Lecture notes: point mutations in a three-helix minibinder against Secernin-3-like

The target is Secernin-3-like, from Euteleostomi; the sequence shown may be one domain of it.

Target sequence: MHMYLMVLKIISLGNITFETMMEILRDKPSGINMEGEFLTTASMVSVLPQDSSLPCIHFFTGTPDPERSIFKPFIFVPHISQLLDTSSPTFELEDPVKKKTHFKPDRRHPLYQKHQQALEVGDHNKEKAKTMLDNMRKLEKELLKKMESILQNKHLDVDEIVNLFPQCTKDEIRIYKSNISS

Starting binder, 71 residues: SRAARAAEIPARYFGLPRRVPSRDGVRRQVRRQMEKIEAALRRRGLRLTPAEREAMRRGMAEVLSGARARR

Predicted structure:
């Protein structure tokens, strides 16, 4: 199985916002989600400030099909790679490996599997699909507000930044589990 | 570069597999995506200035090339 990361990058643009770019990635007539040389496994929108002292912000889905995914904010600060690695092993160890797997590697985060299971439920139940999508859009909006709150602080709180992306992912998985169970 | 690491860190967090594209593959993908983005913006009544377009093109190439630089 060959999977590729599809990435669209946005440098700080005048009247074009990162929300506009998310809409473009979700736009079926554009053909952007369709296959090319890279199979899409995730989507990303990036805000790269011209002022290099400002943090880059990346909105990453971690799941295919951007119309039915959440763009999760990731604030890129110095040493984030190291700090994030410390936060992530808990997710890998507890839930996905124990249950079963159709995946060959056992170190994948459970997000992909839960996302696919929830989409399959929705494919057979339009009411559940609509409810889940509505909840996903509400969550995405809330996550953007949380990100903006963190960035408005005069002194960036590293703990809030490091925990934002994992917490967003946890909240997203809750939506999928609820859809699967109901 | 900062742009290249931007994609790699969250992809690694989720354990997403990545294939390393060739240099020509990066160029083709950037060209195709830019064409589709500009068409979608035009349908929405928006346009990139030449400076914005070049900045977006360069940023995309950096991110895709960073995926190529993995060991």
């Amino acid at each position: 199985m060959h999977m590729y990361l599809m990435v669209l990058k946005i440098i700080s643009l005048g009247n074009i916002t990162f929300e506009t770019m998310m809409e473009i990635l979700r736009d079926k007539p554009s053909g952007i989600n369709m296959e090319g040389e890279f199979l899409t496994t995730a989507s990303m929108v990036s805000v790269l400030p011209q002022d290099s002292s400002l943090p880059c912000i990346h909105f990453f889905t971690g799941t295919p099909d951007p119309e039915r995914s959440i763009f999760k904010p990731f604030i890129f600060v110095p040493h984030i790679s190291q700090l994030l690695d410390t936060s992530s092993p808990t997710f890998e160890l507890e839930d996905p490996v124990k249950k079963k797997t159709h995946f060959k590697p056992d170190r994948r985060h459970p997000l992909y599997q839960k996302h696919q299971q929830a989409l399959e439920v929705g494919d057979h139940n339009k009411e559940k699909a609509k409810t889940m999508l509505d909840n996903m859009r509400k969550l995405e909006k809330e996550l953007l507000k949380k990100m903006e709150s963190i960035l408005q602080n005069k002194h960036l709180d590293v703990d809030e930044i490091v925990n934002l992306f994992p917490q967003c992912t946890k909240d997203e998985i809750r939506i999928y589990k609820s859809n699967i169970s109901s | 570069s900062r742009a290249a690491r931007a994609a790699e860190i969250p992809a690694r967090y989720f354990g997403l597999p990545r294939r390393v594209p060739s240099r020509d593959g990066v160029r083709r993908q950037v060209r195709r995506q830019m064409e589709k983005i500009e068409a979608a913006l035009r349908r929405r009544g928006l346009r990139l200035t030449p400076a914005e377009r070049e900045a977006m093109r360069r940023g995309m190439a950096e991110v895709l090339s960073g995926a190529r630089a993995r060991r």

No laboratory measurements were made: every structure and every binding outcome below is a computational prediction.

1. The first variant carries G25H, at the start of binder helix 2. In the starting design, which is the first incumbent, G25 only grazes target E37 and F38. The G25H variant is set against the incumbent, and its predicted binding to the target is found to be indistinguishable. The incumbent stays. H25 settles on no target residue, although binder A3 now reaches target L48. The likely reading is that this position sits at the margin of the interface, where a larger polar ring finds no partner.

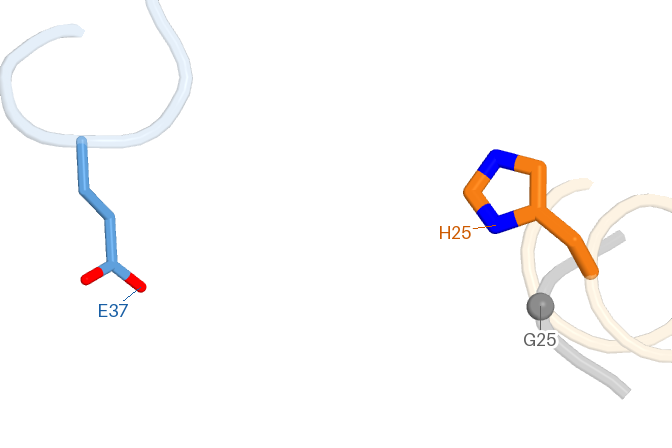
Close-up of G25H, with the old side chain in gray, the new one in orange and target residue E37 in blue. Dashes in these pictures mark polar contacts in a single prediction; the description keeps to bonds found in a majority of the models.

2. The next variant carries E52Q, in binder helix 3. E52 lies near target L13 and G14 with only slight contact. Due to E52Q, the interaction is predicted to be reinforced, and this variant becomes the incumbent. Q52 now rests against target L13, while binder L48 loses its contact with target I16. A plausible reason is that a neutral side chain sits more comfortably than a charged one beside nonpolar L13.

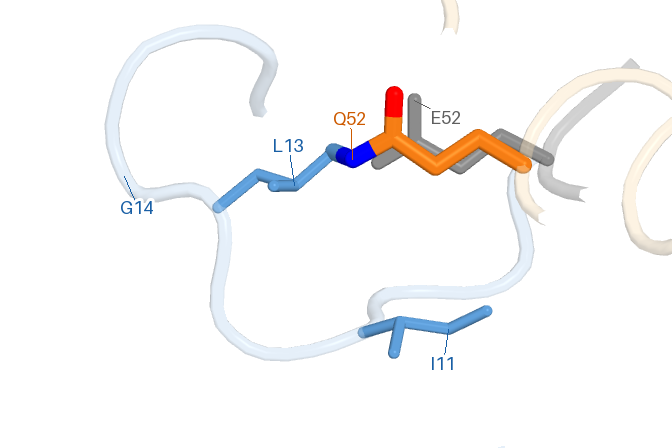
Close-up of E52Q with target residues I11, L13 and G14.

3. This variant combines A3P, A7N and P10R, all in binder helix 1. In the incumbent, A3 touches target C56 and F76, A7 touches M44 and H58, and P10 lies against F60, F74 and F165. For these three mutations together, the computed binding call is weakened relative to the incumbent, which stays. The binder shifts in its pose. P3 and N7 hold no steady target contact, and R10 keeps only a light touch on F60. Binder R12 also loses its hydrogen bond to target S81. A charged side chain probably suits the nonpolar surroundings of position 10 poorly, but the three mutations are not separated here.

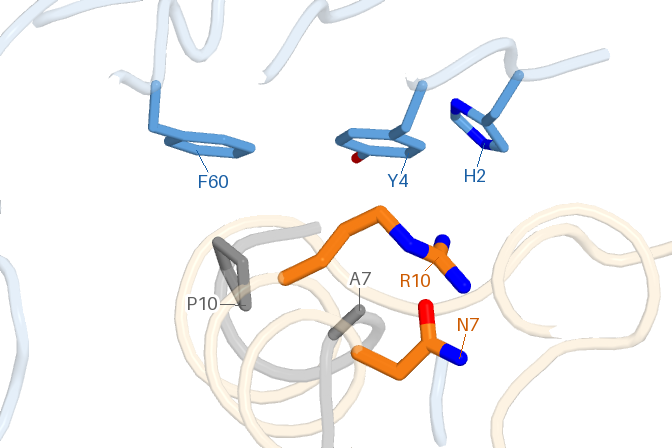
Close-up of P10R and A7N, the old binder laid onto the new pose, with target residues H2, Y4 and F60.

4. Here the mutation is A40L, in the middle of binder helix 2, where A40 sits against target I24. Per the model, A40L probably leaves recognition of the target intact, and the incumbent stays. L40 keeps I24 and adds target D27 and S30. Around it, binder R43 and R44 both give up their salt bridges with target D27, and R44 pairs with target E23 instead. The added nonpolar contact may simply be offset by the lost charge pairs.

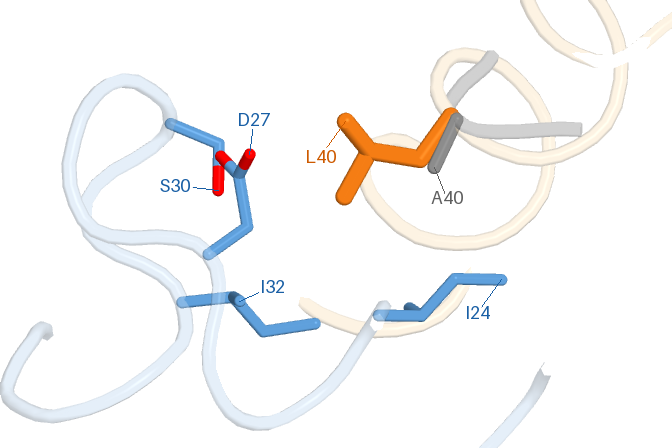
Close-up of A40L with target residues I24, D27, S30 and I32.

5. This variant combines P10I and F14N in helix 1 with M60F in helix 3. P10 touches target F60, F74 and F165. F14 is buried among F60, G62, K72, H109, L111, F165 and T169, and its backbone hydrogen-bonds with the backbone of H109. M60 only brushes L5 and V7. Tagged P10I, F14N and M60F, the binder is predicted to bind the target far less readily, and the incumbent stays. I10 keeps its three contacts and adds H58, and F60 of the binder gains firmer contact with target V7 and L8. N14, however, keeps only F60, G62 and F165, and the backbone hydrogen bond is gone. Losing a large aromatic side chain from this pocket is the likeliest cause, though F14N was not tested alone.

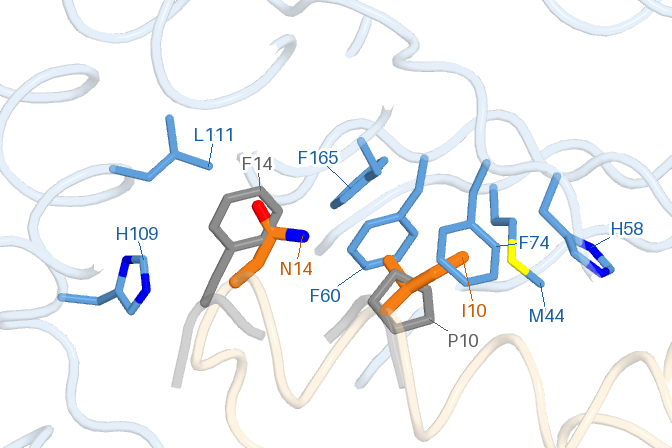
Close-up of F14N and P10I with target residues M44, H58, F60, F74, H109, L111 and F165.

6. The mutation is L64M, in binder helix 3, where L64 has only a marginal contact with target L5. Our calculations indicate that L64M disfavors complex formation with the target, so the incumbent stays. M64 has no steady target contact, while binder R44 gains target I24. So small a change at the interface does not explain the result.

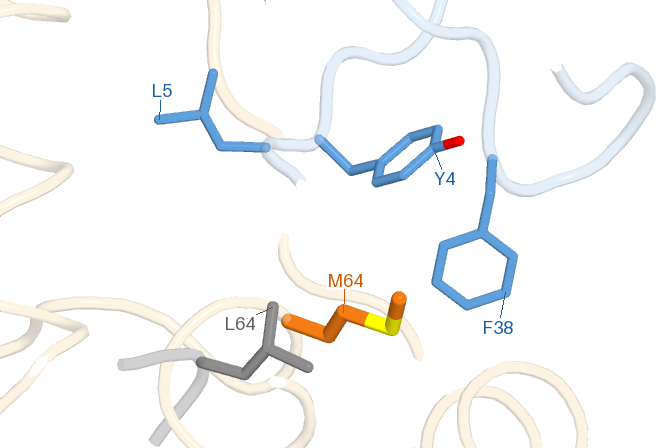
Close-up of L64M with target residues Y4, L5 and F38.

7. Next comes R44I, in binder helix 2, where R44 forms a salt bridge with target D27. The R44I variant is set against the incumbent, and its predicted binding is found to be indistinguishable. The incumbent stays. I44 lies only loosely near target T20 and E23, and binder K36 loses its salt bridge with target E35. Elsewhere, binder A40 reaches D27 and Q52 hydrogen-bonds to the backbone of L13. These gains may compensate for the lost charge pairs.

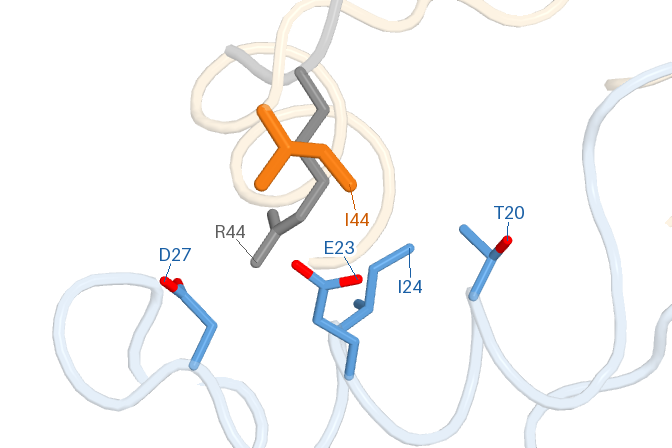
Close-up of R44I with target residues T20, E23, I24 and D27.

8. This variant combines F14Y in helix 1, R19Q in the following loop and G59D in helix 3. F14 fills the pocket described in paragraph 5, R19 skims target M1 and H2, and G59 skims V7 and L48. Due to F14Y, R19Q and G59D, the interaction is predicted to be undisturbed, and the incumbent stays. Y14 keeps every contact of F14, including the backbone hydrogen bond with H109, and adds a hydrogen bond to T169. Q19 meets target M3, and D59 remains peripheral. Tyrosine preserves the aromatic ring, which probably explains why position 14 tolerates it.

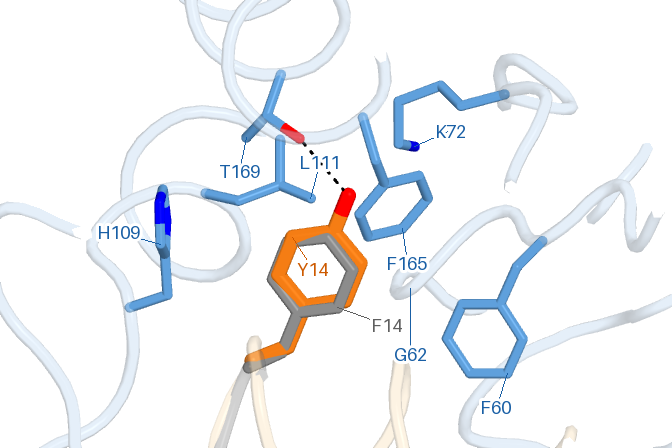
Close-up of F14Y with target residues F60, G62, K72, H109, L111, F165 and T169.

9. Position 44 returns with R44H, again replacing the arginine that pairs with target D27. For the mutation R44H, the computed binding call is unchanged relative to the incumbent, which stays. H44 hydrogen-bonds to D27 and rests against target I24. Binder L41 loses target I16, and I37 loses M21. A polar link to D27 survives, which may be enough to hold the balance.

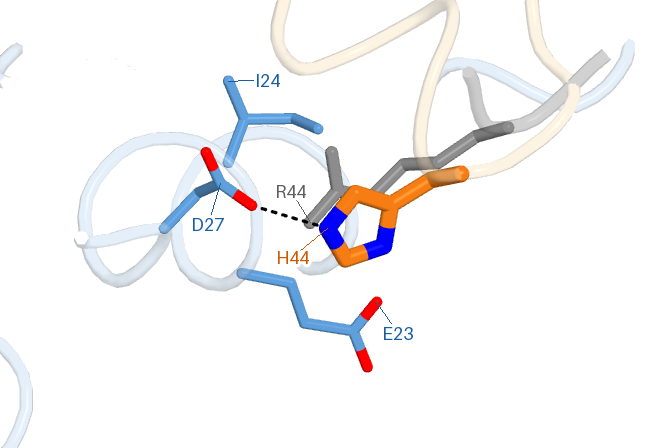
Close-up of R44H with target residues E23, I24 and D27.

10. Position 10 is now changed alone, by P10L. P10 in helix 1 lies against target F60, F74 and F165. Per the model, P10L probably enhances recognition of the target, and this variant becomes the incumbent. L10 holds the same three phenylalanines. Nearby, binder I9 loses target F74, Y13 loses P166, and R12 loses its hydrogen bond to S81, so the contact list does not account for the gain. At most, leucine's nonpolar side chain is compatible with these aromatic neighbors.

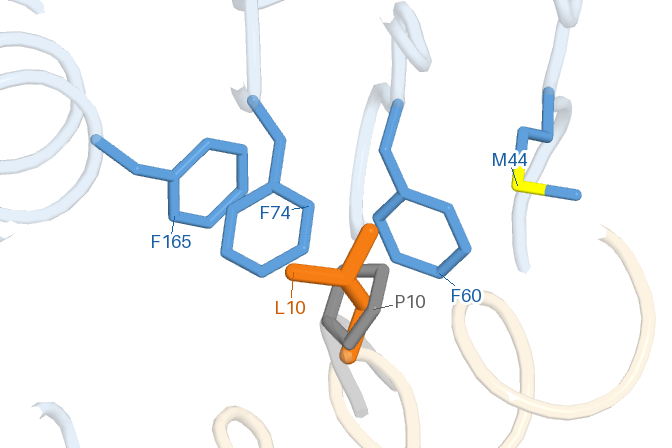
Close-up of P10L with target residues M44, F60, F74 and F165.

11. This variant combines R2N in helix 1, L16I in the loop after it and M56Q in helix 3. R2 touches target C56, L16 touches F60, and M56 lies lightly near V7, L8 and M21. Tagged R2N, L16I and M56Q, the binder is predicted to bind the target more readily, and this variant becomes the incumbent. N2 keeps C56, adds F76 and hydrogen-bonds to H58. I16 keeps F60 and adds G62, while Q56 stays peripheral. The new contacts at positions 2 and 16 may contribute, but the shares of the three mutations are unresolved.

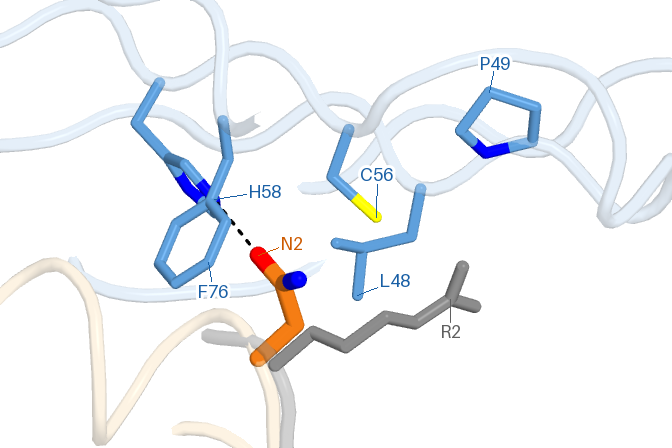
Close-up of R2N with target residues L48, P49, C56, H58 and F76.

12. The mutation is R19K, in the loop between helices 1 and 2, where R19 has no steady target contact. Our calculations indicate that R19K is neutral toward complex formation with the target, and the incumbent stays. K19 comes only lightly near target H2 and M3. Both side chains are positively charged and neither is firmly engaged, which fits the result.

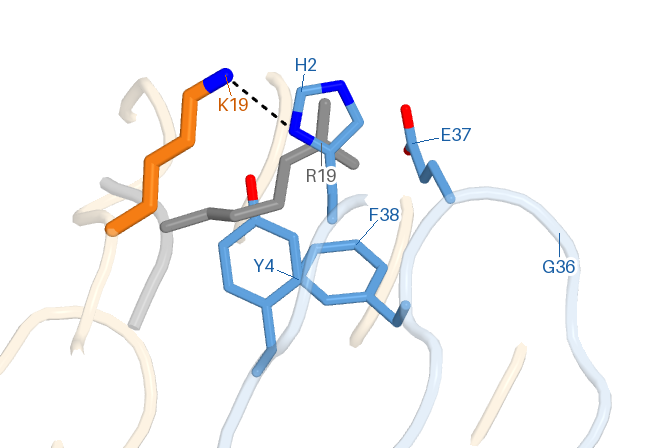
Close-up of R19K with target residues H2, Y4, G36, E37 and F38.

13. Next is R32I, in binder helix 2, where R32 lies against target M34. The R32I variant is set against the incumbent, and its predicted binding is found to be indistinguishable. The incumbent stays. I32 loses M34, while binder P17, Q33 and I37 gain M3, M6 and L8 of the target respectively. Those small gains may offset the loss.

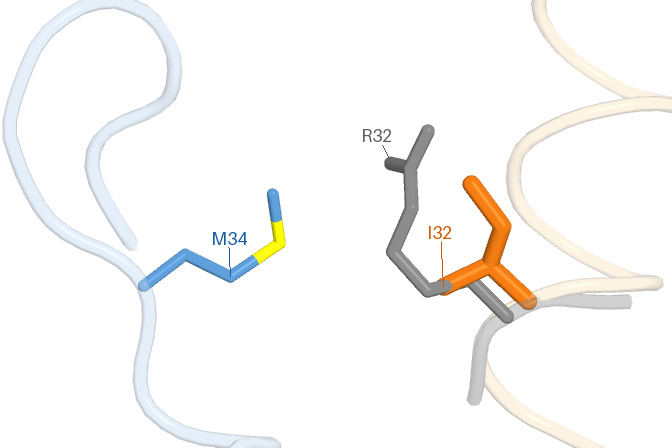
Close-up of R32I with target residue M34.

14. The mutation is I9M, in helix 1, where I9 touches target F76 and S81. Due to I9M, the interaction is predicted to be undisturbed, and the incumbent stays. M9 keeps both contacts and adds F74 and I80. Both side chains are nonpolar, so the character of the contact is probably preserved, and the extra contacts bring no predicted gain.

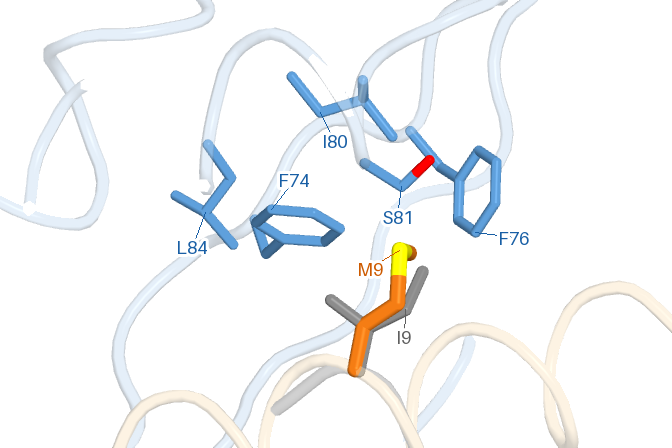
Close-up of I9M with target residues F74, F76, I80, S81 and L84.

15. This variant carries E62D, in helix 3. E62 has no steady target contact in the incumbent, though it paired with target K9 in the starting design. For the mutation E62D, the computed binding call is unchanged relative to the incumbent, which stays. D62 also lacks a steady contact. The negative charge is kept and no partner is lost, consistent with the neutral result.

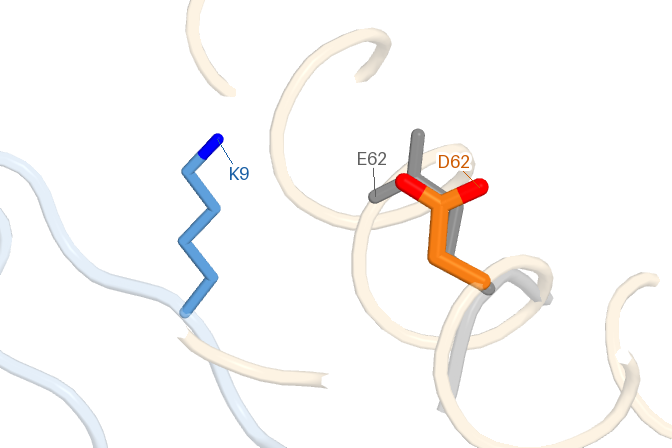
Close-up of E62D with target residue K9.

The overall best is the variant from paragraph 11, carrying R2N, P10L, L16I, E52Q and M56Q. It is predicted to bind far better than the starting design.

Final binder: SNAARAAEILARYFGIPRRVPSRDGVRRQVRRQMEKIEAALRRRGLRLTPAQREAQRRGMAEVLSGARARR

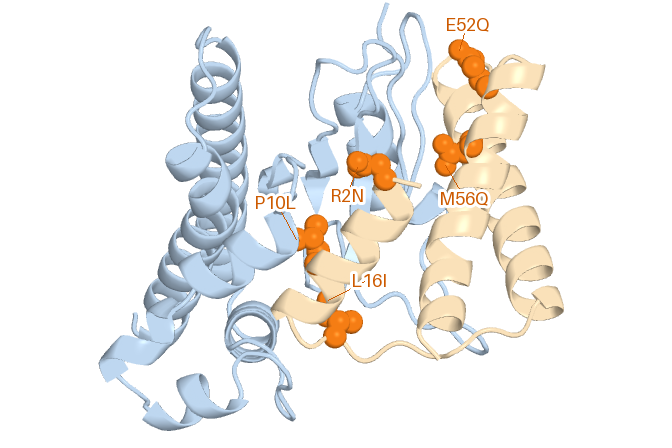
The whole final complex, with the target in pale blue, the binder in pale orange and the side chains that differ from the start as orange spheres.

What this target wants from a binder

The predictions favor a helix 1 that presents nonpolar side chains to the target's aromatic surface. Position 14 appears to need an aromatic ring among target F60, H109, L111, F165 and T169: phenylalanine and tyrosine both serve, while asparagine appears only in the variant with the largest predicted loss. At position 10, leucine is favored beside F60, F74 and F165. Arginine there is best avoided, though it was tried only in combination. Position 9 accepts isoleucine or methionine.

At the edges, a small polar residue at position 2 and isoleucine at position 16 belong to a favored combination, without proof that either matters alone. Neutral glutamine is preferred to glutamate at position 52, near L13.

Helix 2 offers positive charge to acidic target residues, with R28 facing E37 and R43 and R44 facing D27. The pairing at position 44 seems dispensable, since isoleucine and histidine are predicted to do equally well. Position 40 takes alanine or leucine against I24. Leucine is worth keeping at position 64, even though its contacts do not say why. Positions 19, 25, 32 and 62 tolerated the changes tried, so they look like poor places to seek large gains.